Designing a nanobody against Mini-ribonuclease 3

The target was Mini-ribonuclease 3 from a Clostridiales bacterium, possibly a single domain of the protein. Its site was a mostly helical surface mixing hydrophobic, polar and charged side chains.

Target sequence: MSCKASAPALAYLGDAVITLFARRFLLSLGIENPAVCSEESLLFVTATAQSAAYENIKDTLTQKEADIYRLGRNAKLTTPKSSTPLEYHRATGFEAIFGYLDSIGDTARAKELFSLAYSGVMEYIRTRHMVSYEINEAL

Starting nanobody: EVQLVESGGGQVETGGSLRLSCQASGSTSSIFLTAWFRQRPGKEREFVATIYLFGSVTTYGSSVKGRFTISRDNAKSTVYLQMNSLKPEDTAVYYCYALRPSGGSWGQGTQVTVSS

All structures and outcomes here were computed, and none was checked by experiment. Numbering runs sequentially along each chain, and residues belong to the nanobody unless assigned to the target.

In the starting model, target Y124 was surrounded by L33 of CDR1, T50 of CDR2, Y97 of CDR3 and framework F37. Both F37 and framework F47 lay against target R128. Each candidate was built on the current lead, initially this design, and compared with it.

Candidate 1 was F54->Y + Y97->L. In CDR2, F54 had rested on target L42, T46 and T48, while Y97 met target Y124. The candidate ranked lower and could not be placed reliably on the target. Burying a new hydroxyl or losing an aromatic ring may have been responsible.

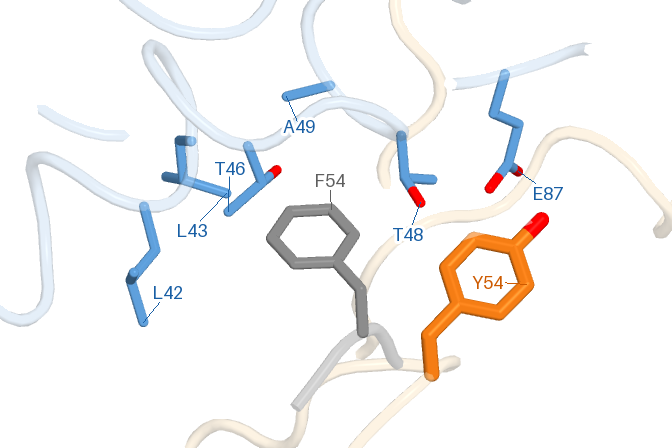
F54->Y is overlaid on the earlier pose near target L42, T46 and T48, with the old side chain gray, the new one orange and target residues blue. Dashes in these pictures mark polar contacts in a single prediction; some don't hold up in repeat predictions, and the text doesn't count them.

Candidate 2, L33->A + F54->D, changed the leucine spanning target L43 and Y124 and the ring on target L42, T46 and T48. Predicted binding was far weaker, with no dependable binding geometry. Removing both hydrophobic side chains probably left too little nonpolar surface to bury.

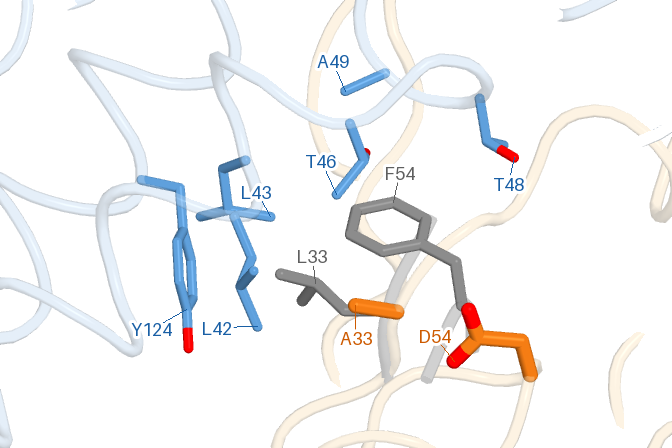
L33->A + F54->D is overlaid on the earlier pose beside target L42, L43, T48 and Y124.

Candidate 3 was L33->Y + P101->T. L33 had touched target L43 and Y124, and P101 in CDR3 lay on target A52, its backbone hydrogen-bonded to target N56. This pair ranked far lower, and its placement was uncertain. Tyrosine may have crowded position 33, although the proline mutation could also have contributed.

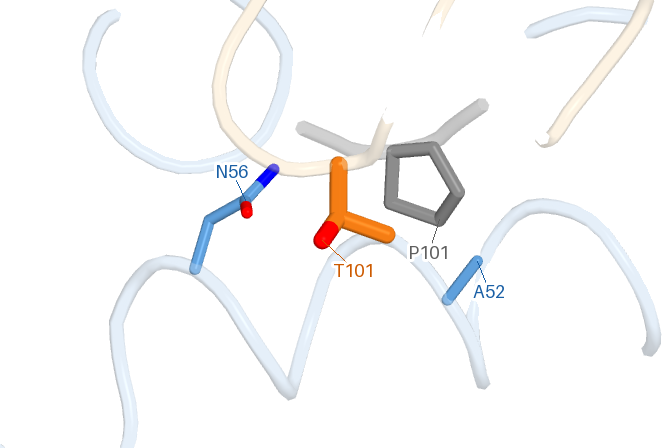
P101->T is shown with target A52 and N56.

Candidate 4 made two CDR2 mutations, Y52->G + V57->A. Y52 had leaned on target L43 and hydrogen-bonded to target R128, whereas V57 only grazed target L42. Weaker predicted binding followed, without a trustworthy model of the complex. Glycine plausibly gave up useful packing and loosened the loop.

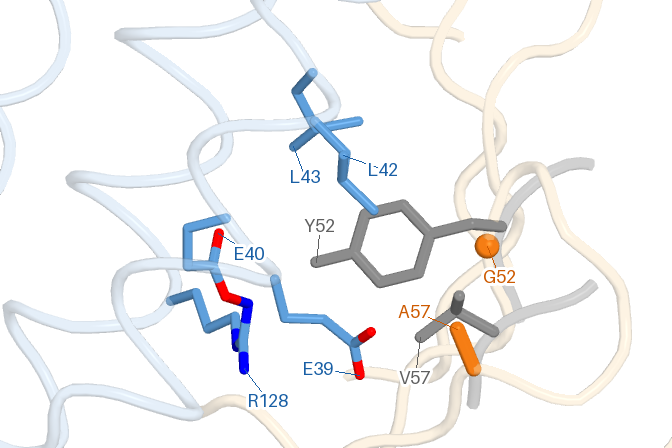
Y52->G + V57->A is shown near target L42, L43 and R128.

Candidate 5, Y52->L + T58->Y, replaced the same tyrosine and a CDR2 threonine that brushed target E39. Its rank was essentially unchanged, and it was not adopted. L52 still met target L43, while Y58 found no lasting partner. F32 gained contact with target V121, but T59 lost its hydrogen bond to target R128, so gains and losses may have cancelled.

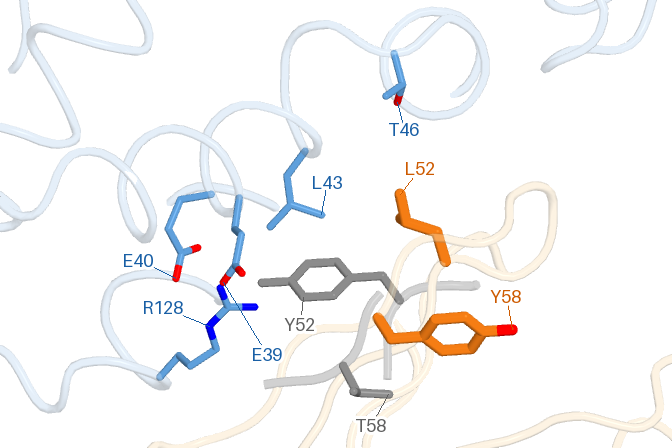
Y52->L + T58->Y is shown with target E39, L43 and R128.

In candidate 6, L33->F + Y52->T altered two neighbors of target L43, which also reached target Y124 and R128, respectively. It ranked far lower and yielded no convincing arrangement. A ring may have been too bulky at 33, or threonine too short at 52.

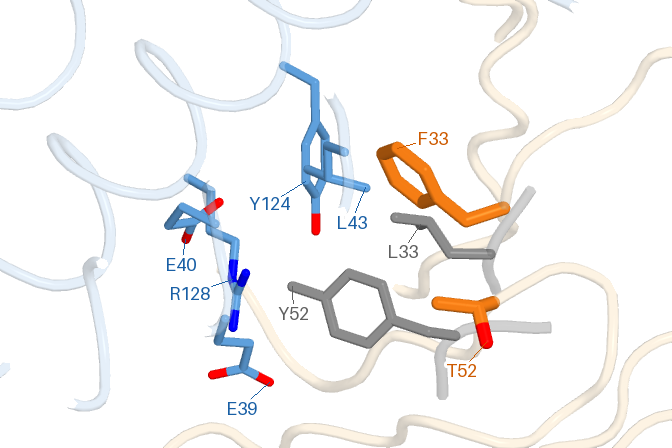
L33->F + Y52->T is shown beside target L43, Y124 and R128.

Candidate 7 carried F54->D alone, replacing the ring on target L42, T46 and T48. Predicted binding stayed about level, and the current lead remained. D54 only skimmed target T48. The ring thus seemed dispensable, suggesting that candidate 2 had suffered from L33->A or from the combination.

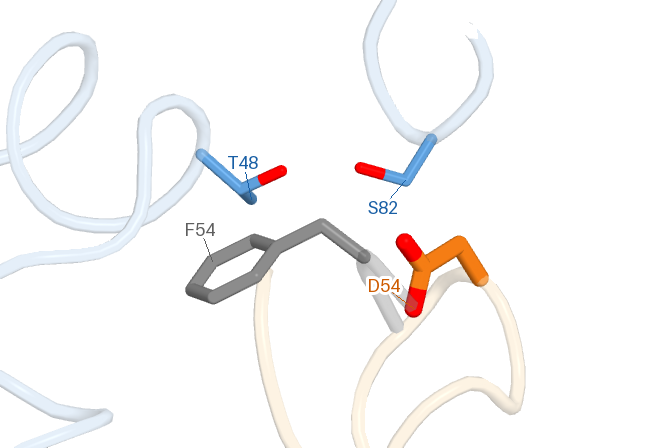
F54->D is shown near target T48 and S82, with the old binder overlaid on the new pose.

Candidate 8 was F32->I + L33->A, in CDR1, where F32 had touched target A49 and L33 target L43 and Y124. It ranked about the same and was set aside. A33 hardly reached target L43, but I32 and CDR3's L99 now pressed against that residue, and Y52 met target L42. Neighbors apparently compensated for the smaller side chain.

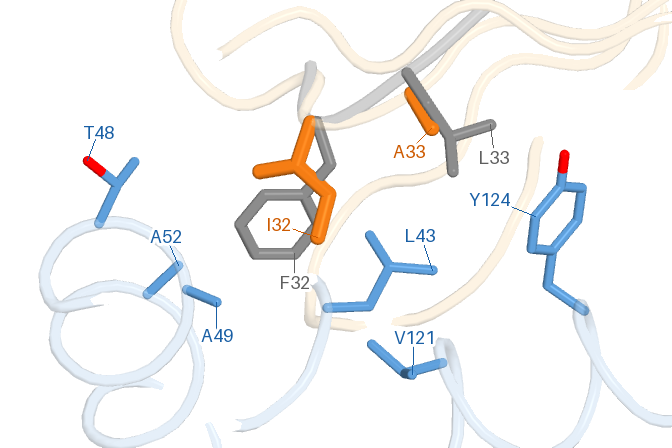
F32->I + L33->A is shown with target L43, A49 and Y124.

Candidate 9, T50->F + Y52->D, exchanged the hydrogen-bond partners of target Y124 and R128, with Y52 also covering target L43. Predicted binding became far weaker, and no reliable complex emerged. Phenylalanine could not supply threonine's hydroxyl, and aspartate probably suited the target's leucine poorly.

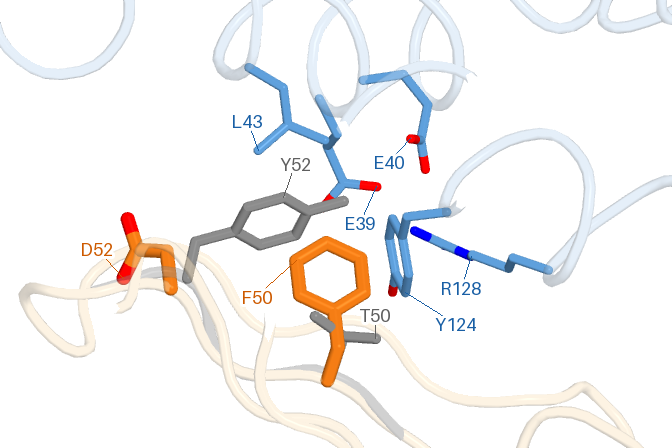
T50->F + Y52->D is overlaid on the earlier pose near target L43, Y124 and R128.

Candidate 10 was F54->D + G103->S. F54 had covered target L42, T46 and T48, while G103 in CDR3 had no consistent contact. The candidate ranked higher and became the current lead. D54 lightly touched target T48, and S103 grazed target G120 and E123. The backbone of P101 gained a hydrogen bond to that of target G120, and the backbone of S102 gained one to target S119. Since F54->D alone had been neutral, serine probably made the difference, perhaps by reshaping CDR3.

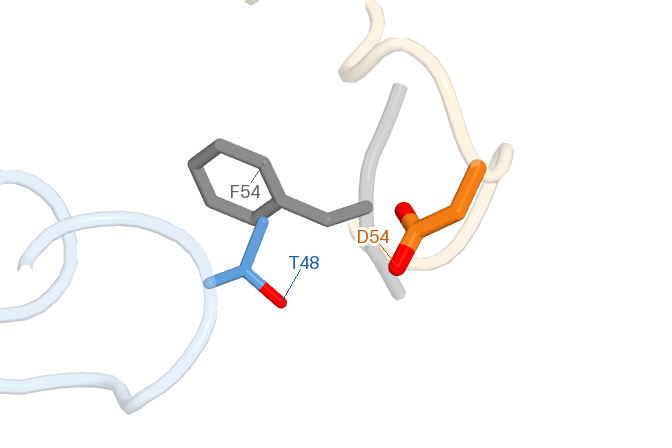
F54->D is shown beside target T48, with the old binder overlaid on the new pose.

Candidate 11 introduced F32->E + Y97->L. In the current lead, F32 sat against target A49, A52 and V121, while Y97 had been a partner of target Y124 at the start. The result ranked far lower, with its position unresolved. A charge among nonpolar residues was probably costly, although Y97->L had also appeared in the lower-ranked candidate 1.

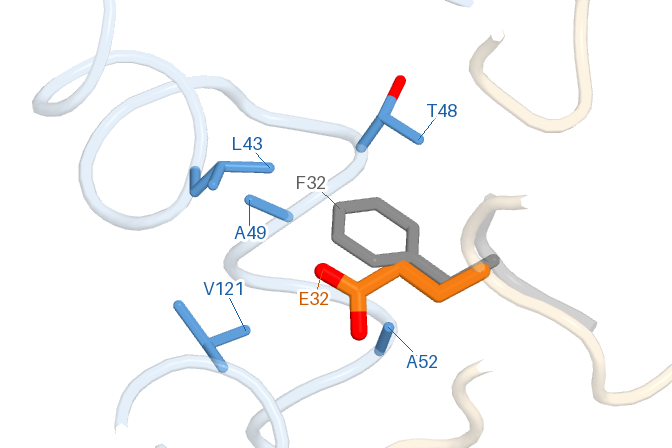
F32->E is overlaid on the earlier pose near target A49, A52 and V121.

Candidate 12 was V57->D + T59->Y, in CDR2. V57 now rested on target L42, and T59 touched target E39 and hydrogen-bonded to target R128. Predicted binding was weaker. Y59 contacted both of those residues and hydrogen-bonded to target E39, but D57 had no stable partner. Y52 also left target L43, and the recently gained CDR3 hydrogen bonds disappeared. These losses seemingly outweighed the local gain.

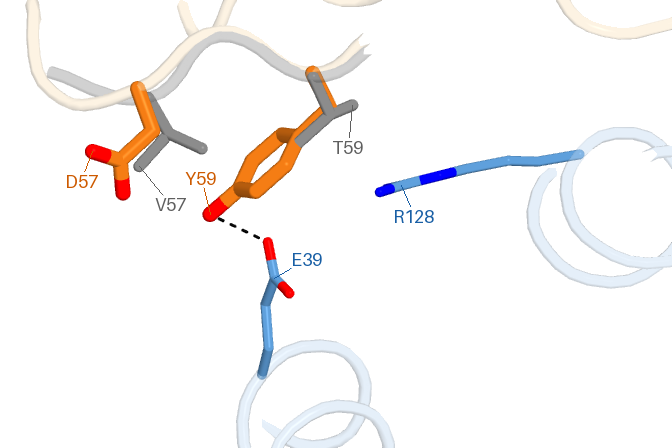
V57->D + T59->Y is shown with target E39 and R128, the old binder overlaid on the new pose.

Candidate 13 carried only Y52->L. By this stage Y52 lay on target L43 without its hydrogen bond to target R128. Predicted binding was stronger, making this the current lead. L52 touched target L43 and T46, and L33 regained target L43, although the CDR3 hydrogen bonds to target S119 and G120 were lost. Leucine likely fitted this largely nonpolar patch better. In candidate 5, any such benefit may have been masked by T58->Y or by the loss of hydrogen bonds to target R128.

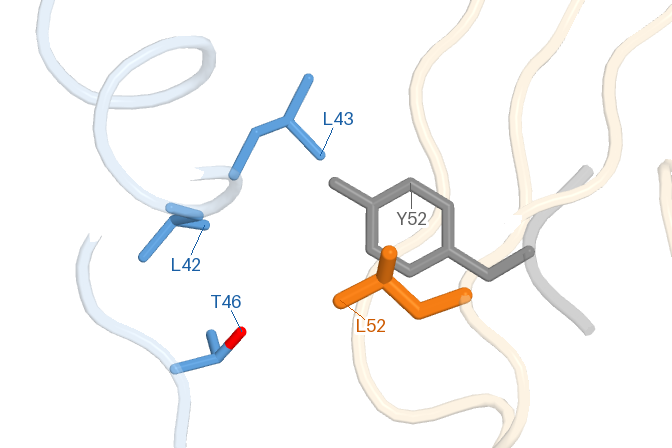
Y52->L is shown against target L42, L43 and T46.

Candidate 14 was L33->V + P101->I. L33 had bridged target L43 and Y124, while P101 touched target A52 and E55 and made its backbone hydrogen bond to target N56. It ranked far lower. V33 retained only target Y124, I101 met target E55 and N56 without the hydrogen bond, and W106 lost contact with target T127. Valine's shorter reach, uncompensated here, or isoleucine's bulk may have unsettled the interface.

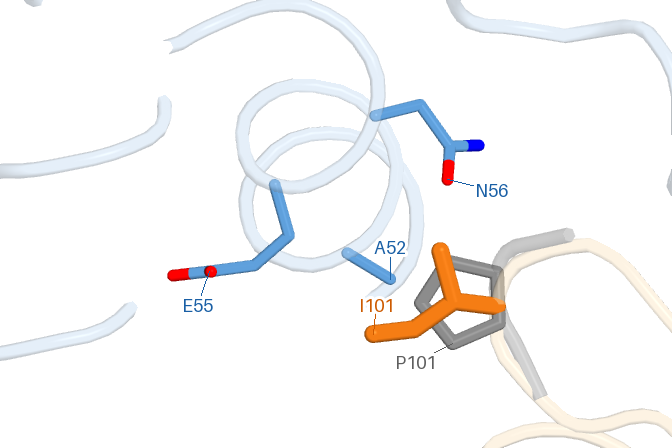
P101->I is shown with target A52, E55 and N56.

Candidate 15, L33->Y + L52->I, changed two leucines that shared target L43 and also touched target Y124 and T46, respectively. Predicted binding was far weaker, and the model settled on no clear placement. Isoleucine's effect was not isolated, but the result again suggested too little room for a ring at 33.

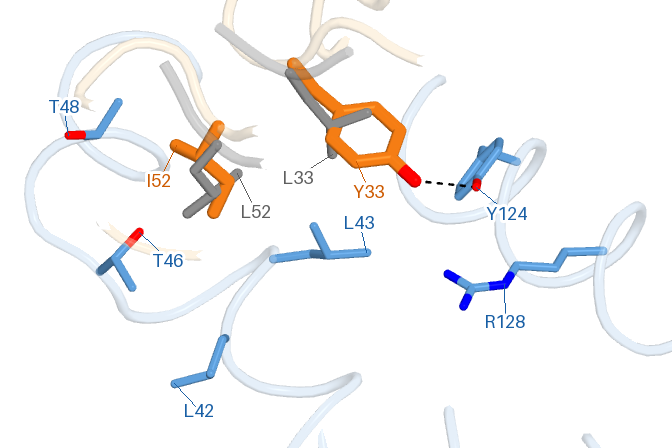
L33->Y + L52->I is shown near target L43, T46 and Y124.

Candidate 16 was F32->L + P101->G. F32 had contacted target A49, A52 and V121, and P101 target A52, E55 and, through its backbone, N56. This candidate ranked higher and became the current lead. Both L32 and CDR2's L53 now lay against target T48, while G101 only brushed target N56 and G120, and L99 lost contact with target Y124. Smaller residues may have let the loops settle around target T48, but the contacts did not clearly explain the gain, and neither mutation was tried alone.

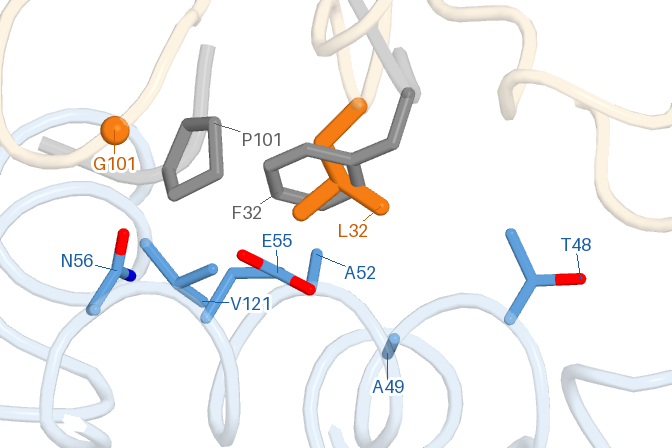
F32->L + P101->G is shown with target T48, A52, N56 and V121.

Candidate 16 was the best design overall, carrying F32->L + Y52->L + F54->D + P101->G + G103->S. It ranked far higher than the start, and its interface was predicted with moderate confidence.

Final nanobody: EVQLVESGGGQVETGGSLRLSCQASGSTSSILLTAWFRQRPGKEREFVATILLDGSVTTYGSSVKGRFTISRDNAKSTVYLQMNSLKPEDTAVYYCYALRGSSGSWGQGTQVTVSS

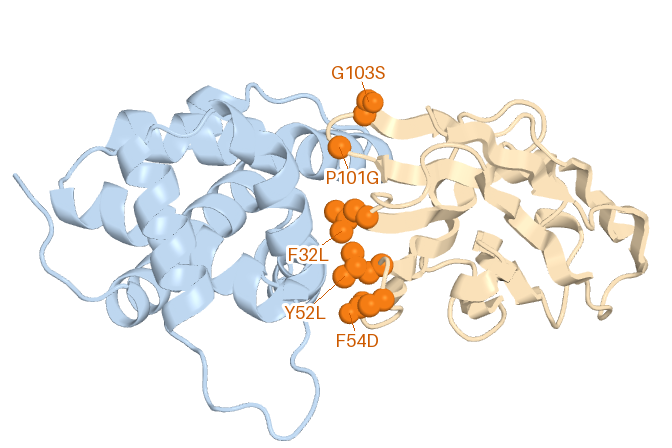
The final complex is shown with the target pale blue, the binder pale orange and side chains that differ from the start as orange spheres.

Taken together, the predictions favored a hydrophobic and aromatic enclosure for target Y124, built from L33, A35, F37 and Y97, with a hydrogen bond from the small polar T50. F37 and F47 covered target R128, L99 met target G120 and V121, V57 met target L42, and T59 met target E39. Several of these were never varied, so their roles rested on modelled contacts alone.

Around target T48, the predictions favored leucines at 32, 52 and 53. They tolerated aspartate at 54, which hydrogen-bonded to target T48 despite lying near the like charge of target E87. In CDR3 they favored serine at 103, and glycine at 101 when paired with L32. On the evidence of paired mutations only, they disfavored aromatic rings at 33 or 50, acidic residues at 32, 52 or 57, glycine or threonine at 52, leucine at 97, and beta-branched side chains at 101.